# Reshaping an antibody against a staphylococcal XRE-family domain

An arginine stood in the middle of this binding site, its positive charge paired with an aspartate from the antibody's light chain. It belonged to the target, the XRE-family helix-turn-helix domain of a DNA-binding transcriptional regulator from Staphylococcaceae. All structures and binding effects described here were computed, and none was measured.

The target sequence: MESFSNSKLKSNLSIILYHFRIEYNLTRKAMASILSISLNALTSIENGKSTPTLETLYKYALNFDTTISKIIERAENYE

The starting antibody Fv: VH: QVQLQESGAEVMKPGASVKISCKATGYSFIDLSMEWMKQRPGGGLEYIGEIITILGVAYYNEKFKGKATFTADTSSNTAYMQLSSLTSEDSAVYYCARDASGGRYWGQGTTLTVSS VL: DIELTQSPATLSVTPGDSVSLSCRASQSVWRDLHWYQQKSHEPPRLLIKYISIRDSGIPSRFSGSGSGTDFTLSINSVETEDFGMYFCGQDYGENVTFGGGTKLEIK

Predicted complex (target, then binder):
Amino acid sequence: MESFSNSKLKSNLSIILYHFRIEYNLTRKAMASILSISLNALTSIENGKSTPTLETLYKYALNFDTTISKIIERAENYE
Amino acid sequence: QVQLQESGAEVMKPGASVKISCKATGYSFIDLSMEWMKQRPGGGLEYIGEIITILGVAYYNEKFKGKATFTADTSSNTAYMQLSSLTSEDSAVYYCARDASGGRYWGQGTTLTVSS
Amino acid sequence: DIELTQSPATLSVTPGDSVSLSCRASQSVWRDLHWYQQKSHEPPRLLIKYISIRDSGIPSRFSGSGSGTDFTLSINSVETEDFGMYFCGQDYGENVTFGGGTKLEIK
């Protein structure tokens, strides 16, 4: 079993947030608009090229009735 | 489950405007966005843009800015596209479409014919 | 805009043949590449989403593969109902774009 790392957490976050958008049946443009971030920022988060900021995670939590801690927990436990 | 029902075929003169409707029915109670596509005879598909219906915010492909205008009525689950200053190049089948579970599902199409 | 180039433009086959349709993107579309079938006078129908995932109700003779910029739709043992147009489409970029299509026709 490989040890958990920062790059693993970044990769898991991207996967979790990508599936989160798909579960809500949202286009990338619609999600970016709801979160008030640029399309490029969302694309980079979802393809794993960038790590979402705490502010961005808060926007997910606020708009989708969840918490930053639940999002991070899912990313840490993702297999 | 979700069905997209578009308004009927239109025959218009050059210079006129037309408004095409797309009503979502079935399981979806909240359409968060609606996309619009154009297909000319024998031609490929072109993306016109989309409206994020819950916010009333529209994105337009630059090619169609000034040609297309999107609106939505969330109470009736209906999106609208108005095409202005019609020319023969606007003759096409127009589709509304929505993303569902990562795929795109299409209305039946509205045929627009612009002729003198 | 991300251009999608499909080849061949026309593919003439006999029912029972196996075929492959190509879609090449001008830049990476990551996983956001989808395949549609369109029969005469009908709207496009989703076949394959995210490169390789068949939509519900799509026969297993349809499969998709590829990555990044080069994608393939495969049809094993073409049936008479399969003749028509096939498009690839991407929604990774700012504008959704589609390939020019491949016409699958009876030889």

Numbering runs sequentially along each chain. H: and L: mark the antibody's heavy and light chains, and residues without a prefix belong to the target.

The arginine, R28, formed its salt bridge with L:D32. Next door, K29 met H:Y47, H:E50, H:Y59 and L:E94. The heavy chain also covered the N25–T27 loop, while light-chain aromatics lay against the helical residues Y18, I22, T43, E46 and N47. Each mutant was compared with the parent sequence, meaning the best design up to that point.

## L:W30->Y and L:R54->L

With L:W30->Y and L:R54->L, predicted binding was weaker. The CDR-L1 tryptophan had spanned Y18, E46 and N47, but the smaller tyrosine reached only N47. L:R31 picked up Y18 and the E46 backbone, while L:E94 lost L39. Neither residue at L:54 engaged the target, making the reduced ring coverage the likelier cause.

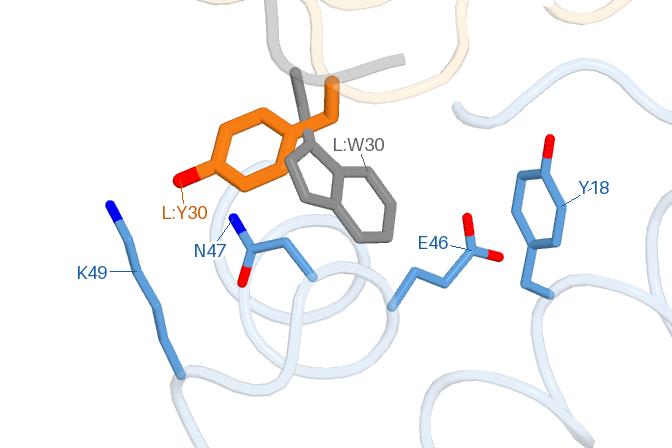
L:W30->Y beside Y18, E46, N47 and K49, with the old side chain in gray, the new one in orange and target residues in blue. Only one of the repeated predictions is pictured each time, with dashes for its possible hydrogen bonds; the description keeps to bonds found in a majority of the models.

## H:Y59->E and L:Y92->N

Combining H:Y59->E with L:Y92->N made the modelled interaction much weaker. H:Y59 had rested against K29, and L:Y92 had covered T43 while hydrogen bonding to N47. The mutant could not be placed reliably, so its new contacts and each mutation's share of the loss were unknown.

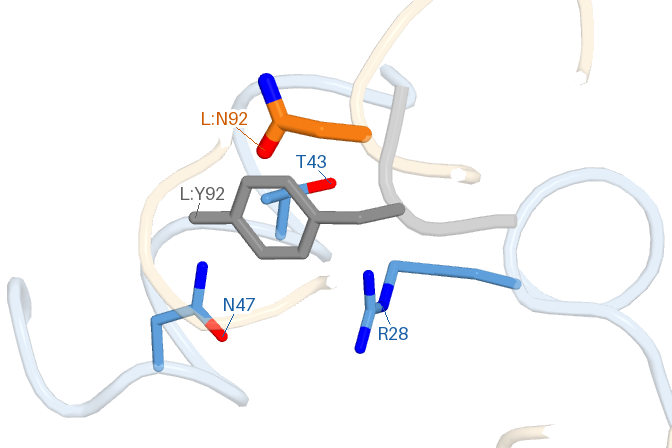
L:Y92->N with target residues R28, T43 and N47.

## H:D99->F and L:R54->L

Predicted binding was stronger with H:D99->F and L:R54->L. The CDR-H3 aspartate had touched only T27, whereas phenylalanine spread across I22, N25, L26 and T27. An uncharged ring plausibly suited this partly hydrophobic patch, although L:L54, still without a target contact, could have contributed indirectly.

The gain came despite H:L55 losing S33, L:Y50 losing I22 and L:D32 losing its hydrogen bond to Y18. Both mutations entered the parent sequence.

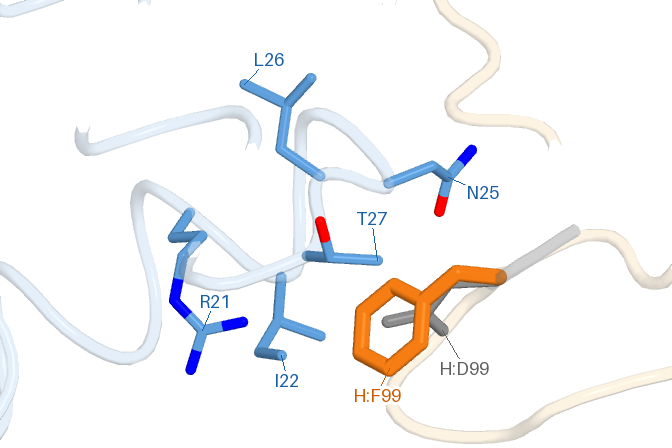
H:D99->F among R21, I22, N25, L26 and T27.

## H:A100->F and L:E94->D

H:A100->F with L:E94->D left predicted binding about the same. Phenylalanine settled against N25, which alanine had only grazed. The shorter aspartate kept the backbone hydrogen bond to K29 but no longer reached L39. Elsewhere, H:L55 regained S33 and L:D91 lost its backbone bond to R28. Gains and losses may have cancelled, and neither mutation was kept.

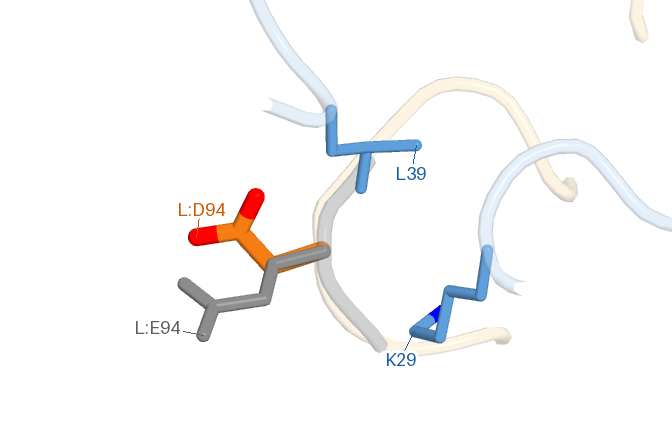
L:E94->D near K29 and L39.

## L:W30->Y and L:D32->N

The modelled interaction got much weaker with L:W30->Y and L:D32->N. Tyrosine held N47 and reached K49, but gave up E46. Neutral asparagine could not reproduce the aspartate's salt bridge and hardly met R28. L:Y92 traded its N47 hydrogen bond for a backbone bond with R28, and H:E50 lost its packing against T27. The missing charge pair was a likely contributor.

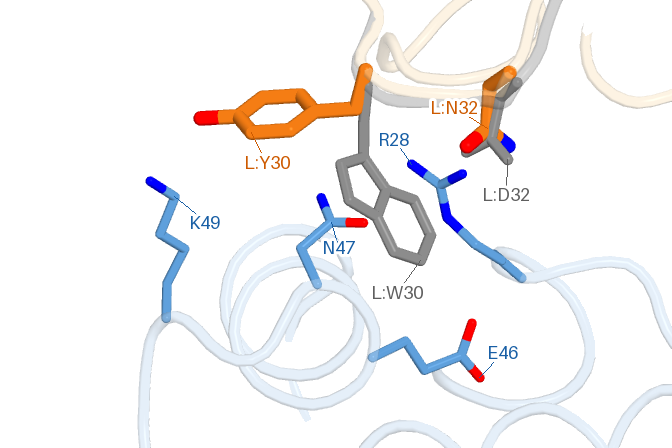
L:W30->Y and L:D32->N with R28, E46, N47 and K49.

## H:S101->Y and H:G102->I

H:S101->Y and H:G102->I weakened predicted binding sharply. Tyrosine lay against I22 and N25, but serine's backbone hydrogen bond to N25 was gone. Isoleucine made no lasting contact where glycine had brushed I22. Although L:R31 gained Y18, packing was lost between H:F99 and I22, H:E50 and T27, and H:L55 and I34. The added bulk may have shifted the heavy chain.

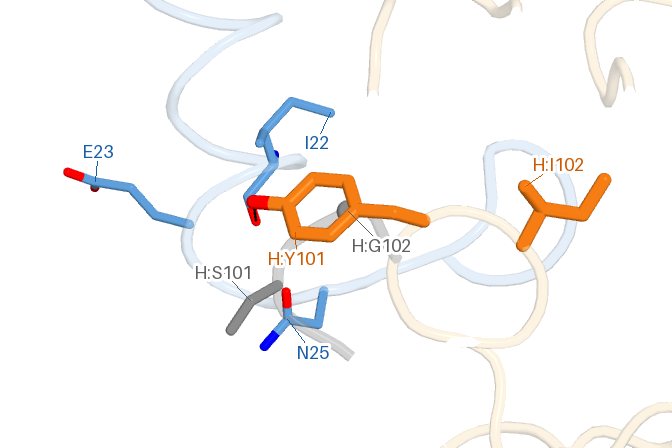
H:S101->Y and H:G102->I near I22, E23 and N25, with the old binder overlaid on the new pose.

## L:Y92->F and L:E94->V

For L:Y92->F plus L:E94->V, predicted binding was far weaker. Phenylalanine still covered T43 but, lacking the hydroxyl, made no hydrogen bond to N47. Valine preserved both the K29 backbone bond and the L39 contact. The lost hydrogen bond was the visible difference, though removing a negative charge near K29 might also have mattered.

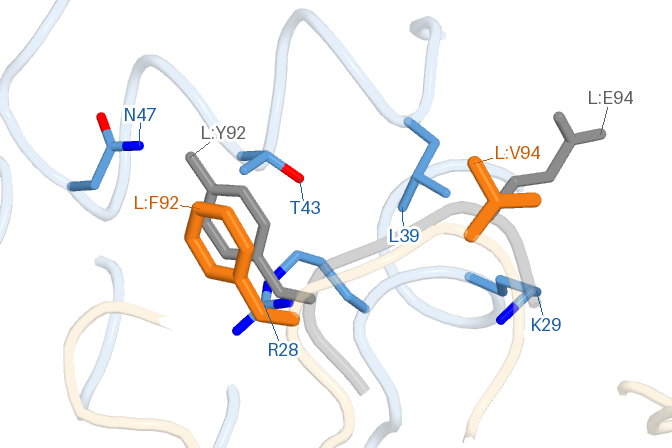
L:Y92->F and L:E94->V with R28, K29, L39, T43 and N47.

## H:S33->G and H:S101->G

The modelled interaction was essentially unchanged by H:S33->G and H:S101->G. Glycine at H:33 gave up only faint contacts with T27 and A30, and H:L55 regained the target's S33. Glycine at H:101 kept the backbone hydrogen bond to N25, suggesting that the serine side chain was dispensable. The parent sequence stayed as it was.

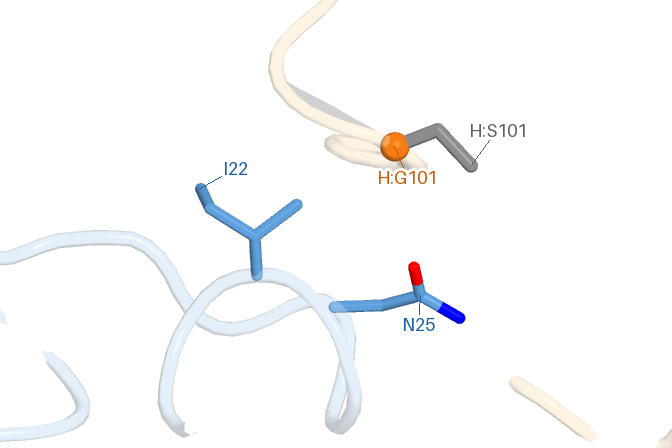
H:S101->G beside I22 and N25.

## H:Y59->R and L:D32->N

Pairing H:Y59->R with L:D32->N gave much weaker predicted binding. No dependable pose emerged to show what replaced the tyrosine's contact with K29 or the aspartate's bridge to R28. Both mutations made the antibody more positive opposite these basic residues, a plausible electrostatic penalty.

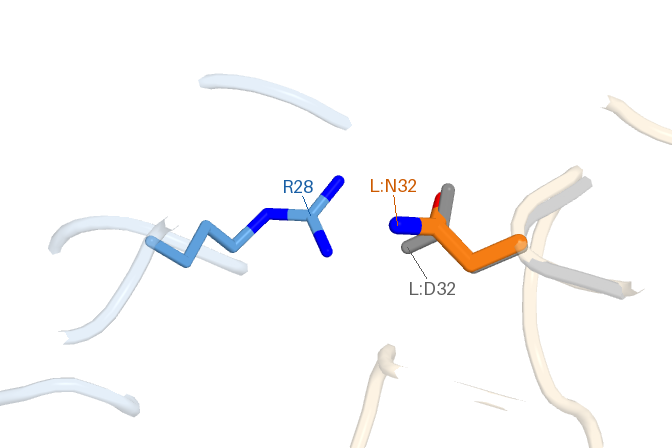
L:D32->N near R28, with the mutant superimposed on the earlier design's pose.

## L:D32->Q

On its own, L:D32->Q made the modelled interaction far weaker. Glutamine is longer than aspartate and has no charge to pair with R28, and the mutant's placement was too uncertain to read contacts. This result isolated the position. Along with both asparagine mutants, it suggested that a neutral amide could not stand in for the carboxylate.

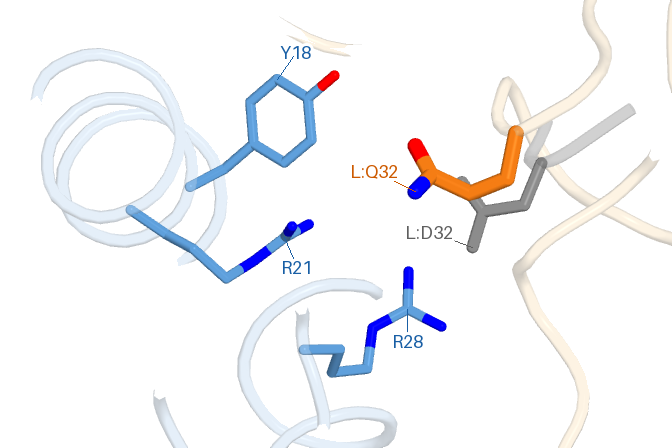
L:D32->Q with Y18, R21 and R28.

## H:F99->D and L:E94->V

Predicted binding weakened with H:F99->D and L:E94->V. The restored aspartate only skimmed N25, abandoning the ring's coverage of I22 through the N25–T27 loop. Valine kept the K29 backbone bond but this time missed L39. The contacts of H:L55 with S33, L:D32 with Y18 and L:Y50 with I22 returned without making up the difference. This fitted a useful role for H:F99, though the second mutation prevented a clean test.

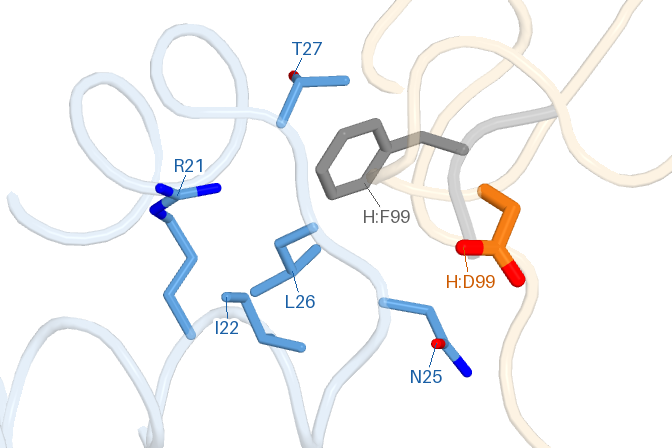
H:F99->D among R21, I22, N25, L26 and T27.

## L:Y92->N and L:N95->R

L:Y92->N together with L:N95->R produced a weaker modelled interaction. Asparagine hydrogen bonded to N47 and added a backbone bond with R28, but left T43 uncovered. Arginine at L:95 was as marginal to K29 as its predecessor, while bringing a like charge nearby. Read alongside the phenylalanine mutant, this hinted that L:Y92 served through both ring and hydroxyl.

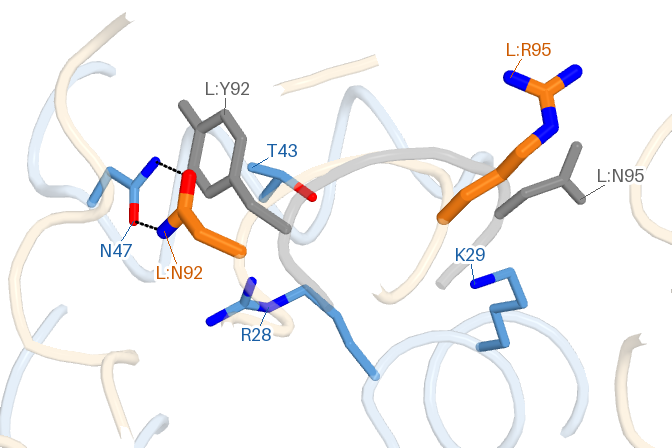
L:Y92->N and L:N95->R with R28, K29, T43 and N47.

## H:D31->F and L:V96->I

With H:D31->F and L:V96->I, the modelled interaction got stronger. Neither position held a persistent target contact before or after, so direct contacts did not explain the result. H:L55 regained S33 and L:R31 settled against Y18, perhaps through a small adjustment of the loops. Both mutations were carried into the parent sequence.

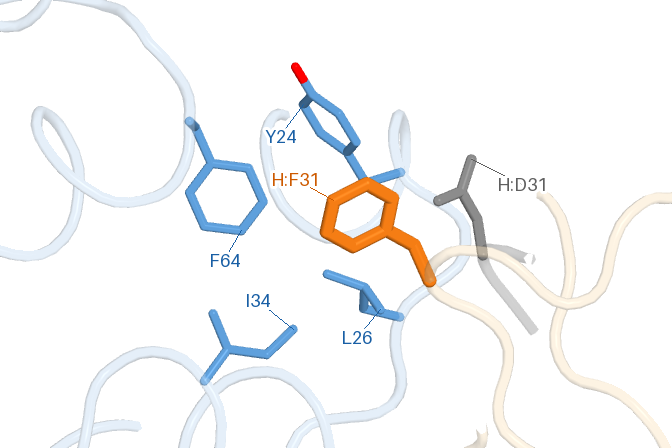
H:D31->F shown with Y24, L26, I34 and F64.

## L:Y50->M

The single mutation L:Y50->M strengthened predicted binding. In the parent sequence, this CDR-L2 tyrosine had leaned on Y18 and hydrogen bonded to it. Methionine contacted both Y18 and I22, its flexible nonpolar chain perhaps fitting that helix face better.

L:D32 recovered its hydrogen bond to Y18 and H:L32 reached N25, while H:F99 lost I22 and L:D91 lost its backbone bond to R28. The mutation joined the parent sequence.

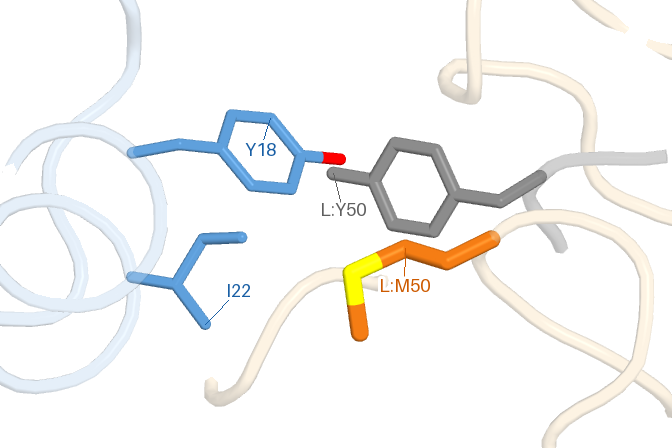
L:Y50->M beside Y18 and I22.

## H:G102->A and L:W30->D

Predicted binding was much weaker after H:G102->A and L:W30->D. Aspartate touched and hydrogen bonded to N47, but surrendered the tryptophan's contacts with Y18 and E46, and may have been repelled by the latter. Alanine lost glycine's light touch on I22. H:A100 gained N25 and L26, while H:Y47 and H:I52 lost K29 and H:F99 lost N25. Either mutation could have driven the decline.

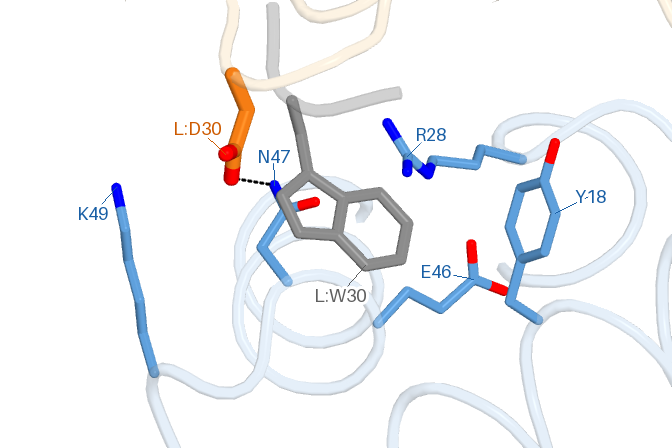
L:W30->D with Y18, R28, E46, N47 and K49.

## The final design

The best design carried H:D31->F, H:D99->F, L:Y50->M, L:R54->L and L:V96->I. Its predicted binding was far stronger than that of the starting antibody, and its interface was modelled with confidence.

Its sequence: VH: QVQLQESGAEVMKPGASVKISCKATGYSFIFLSMEWMKQRPGGGLEYIGEIITILGVAYYNEKFKGKATFTADTSSNTAYMQLSSLTSEDSAVYYCARFASGGRYWGQGTTLTVSS VL: DIELTQSPATLSVTPGDSVSLSCRASQSVWRDLHWYQQKSHEPPRLLIKMISILDSGIPSRFSGSGSGTDFTLSINSVETEDFGMYFCGQDYGENITFGGGTKLEIK

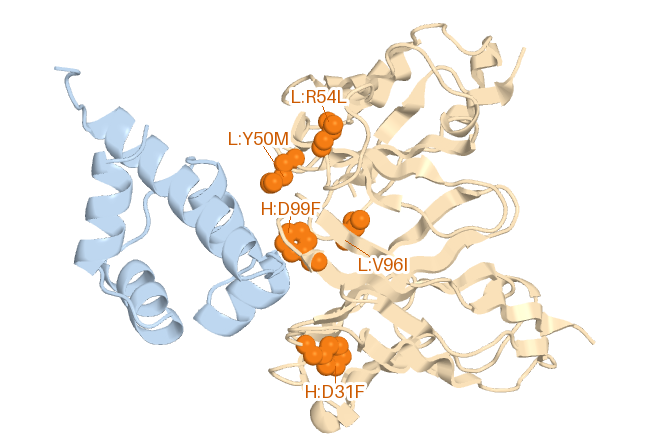
The whole final complex, with the target in pale blue, the antibody in pale orange and side chains that differ from the start as orange spheres.

## What this target wanted from a binder

The predictions favored aspartate at L:32 opposite R28, and flexible, hydrophobic methionine at L:50 against Y18 and I22. Single mutations supported both preferences.

Paired mutations gave softer support to three aromatics: phenylalanine at H:99 over the N25–T27 loop, tryptophan at L:30 across Y18, E46 and N47, and tyrosine at L:92 covering T43 and hydrogen bonding to N47. Around K29, the favored design retained H:Y59 for packing, H:Y47 and L:E94 for hydrogen bonds, and H:E50, which also bonded to T27.

The predictions argued against neutralizing L:D32, shrinking L:W30, or stripping the ring or hydroxyl from L:Y92. Mutants with a charged residue at H:59 or a larger residue at H:102 also fared poorly, although always alongside another change. In CDR-H3, the modelled interface favored keeping H:101 small, with its backbone hydrogen bond to N25 intact.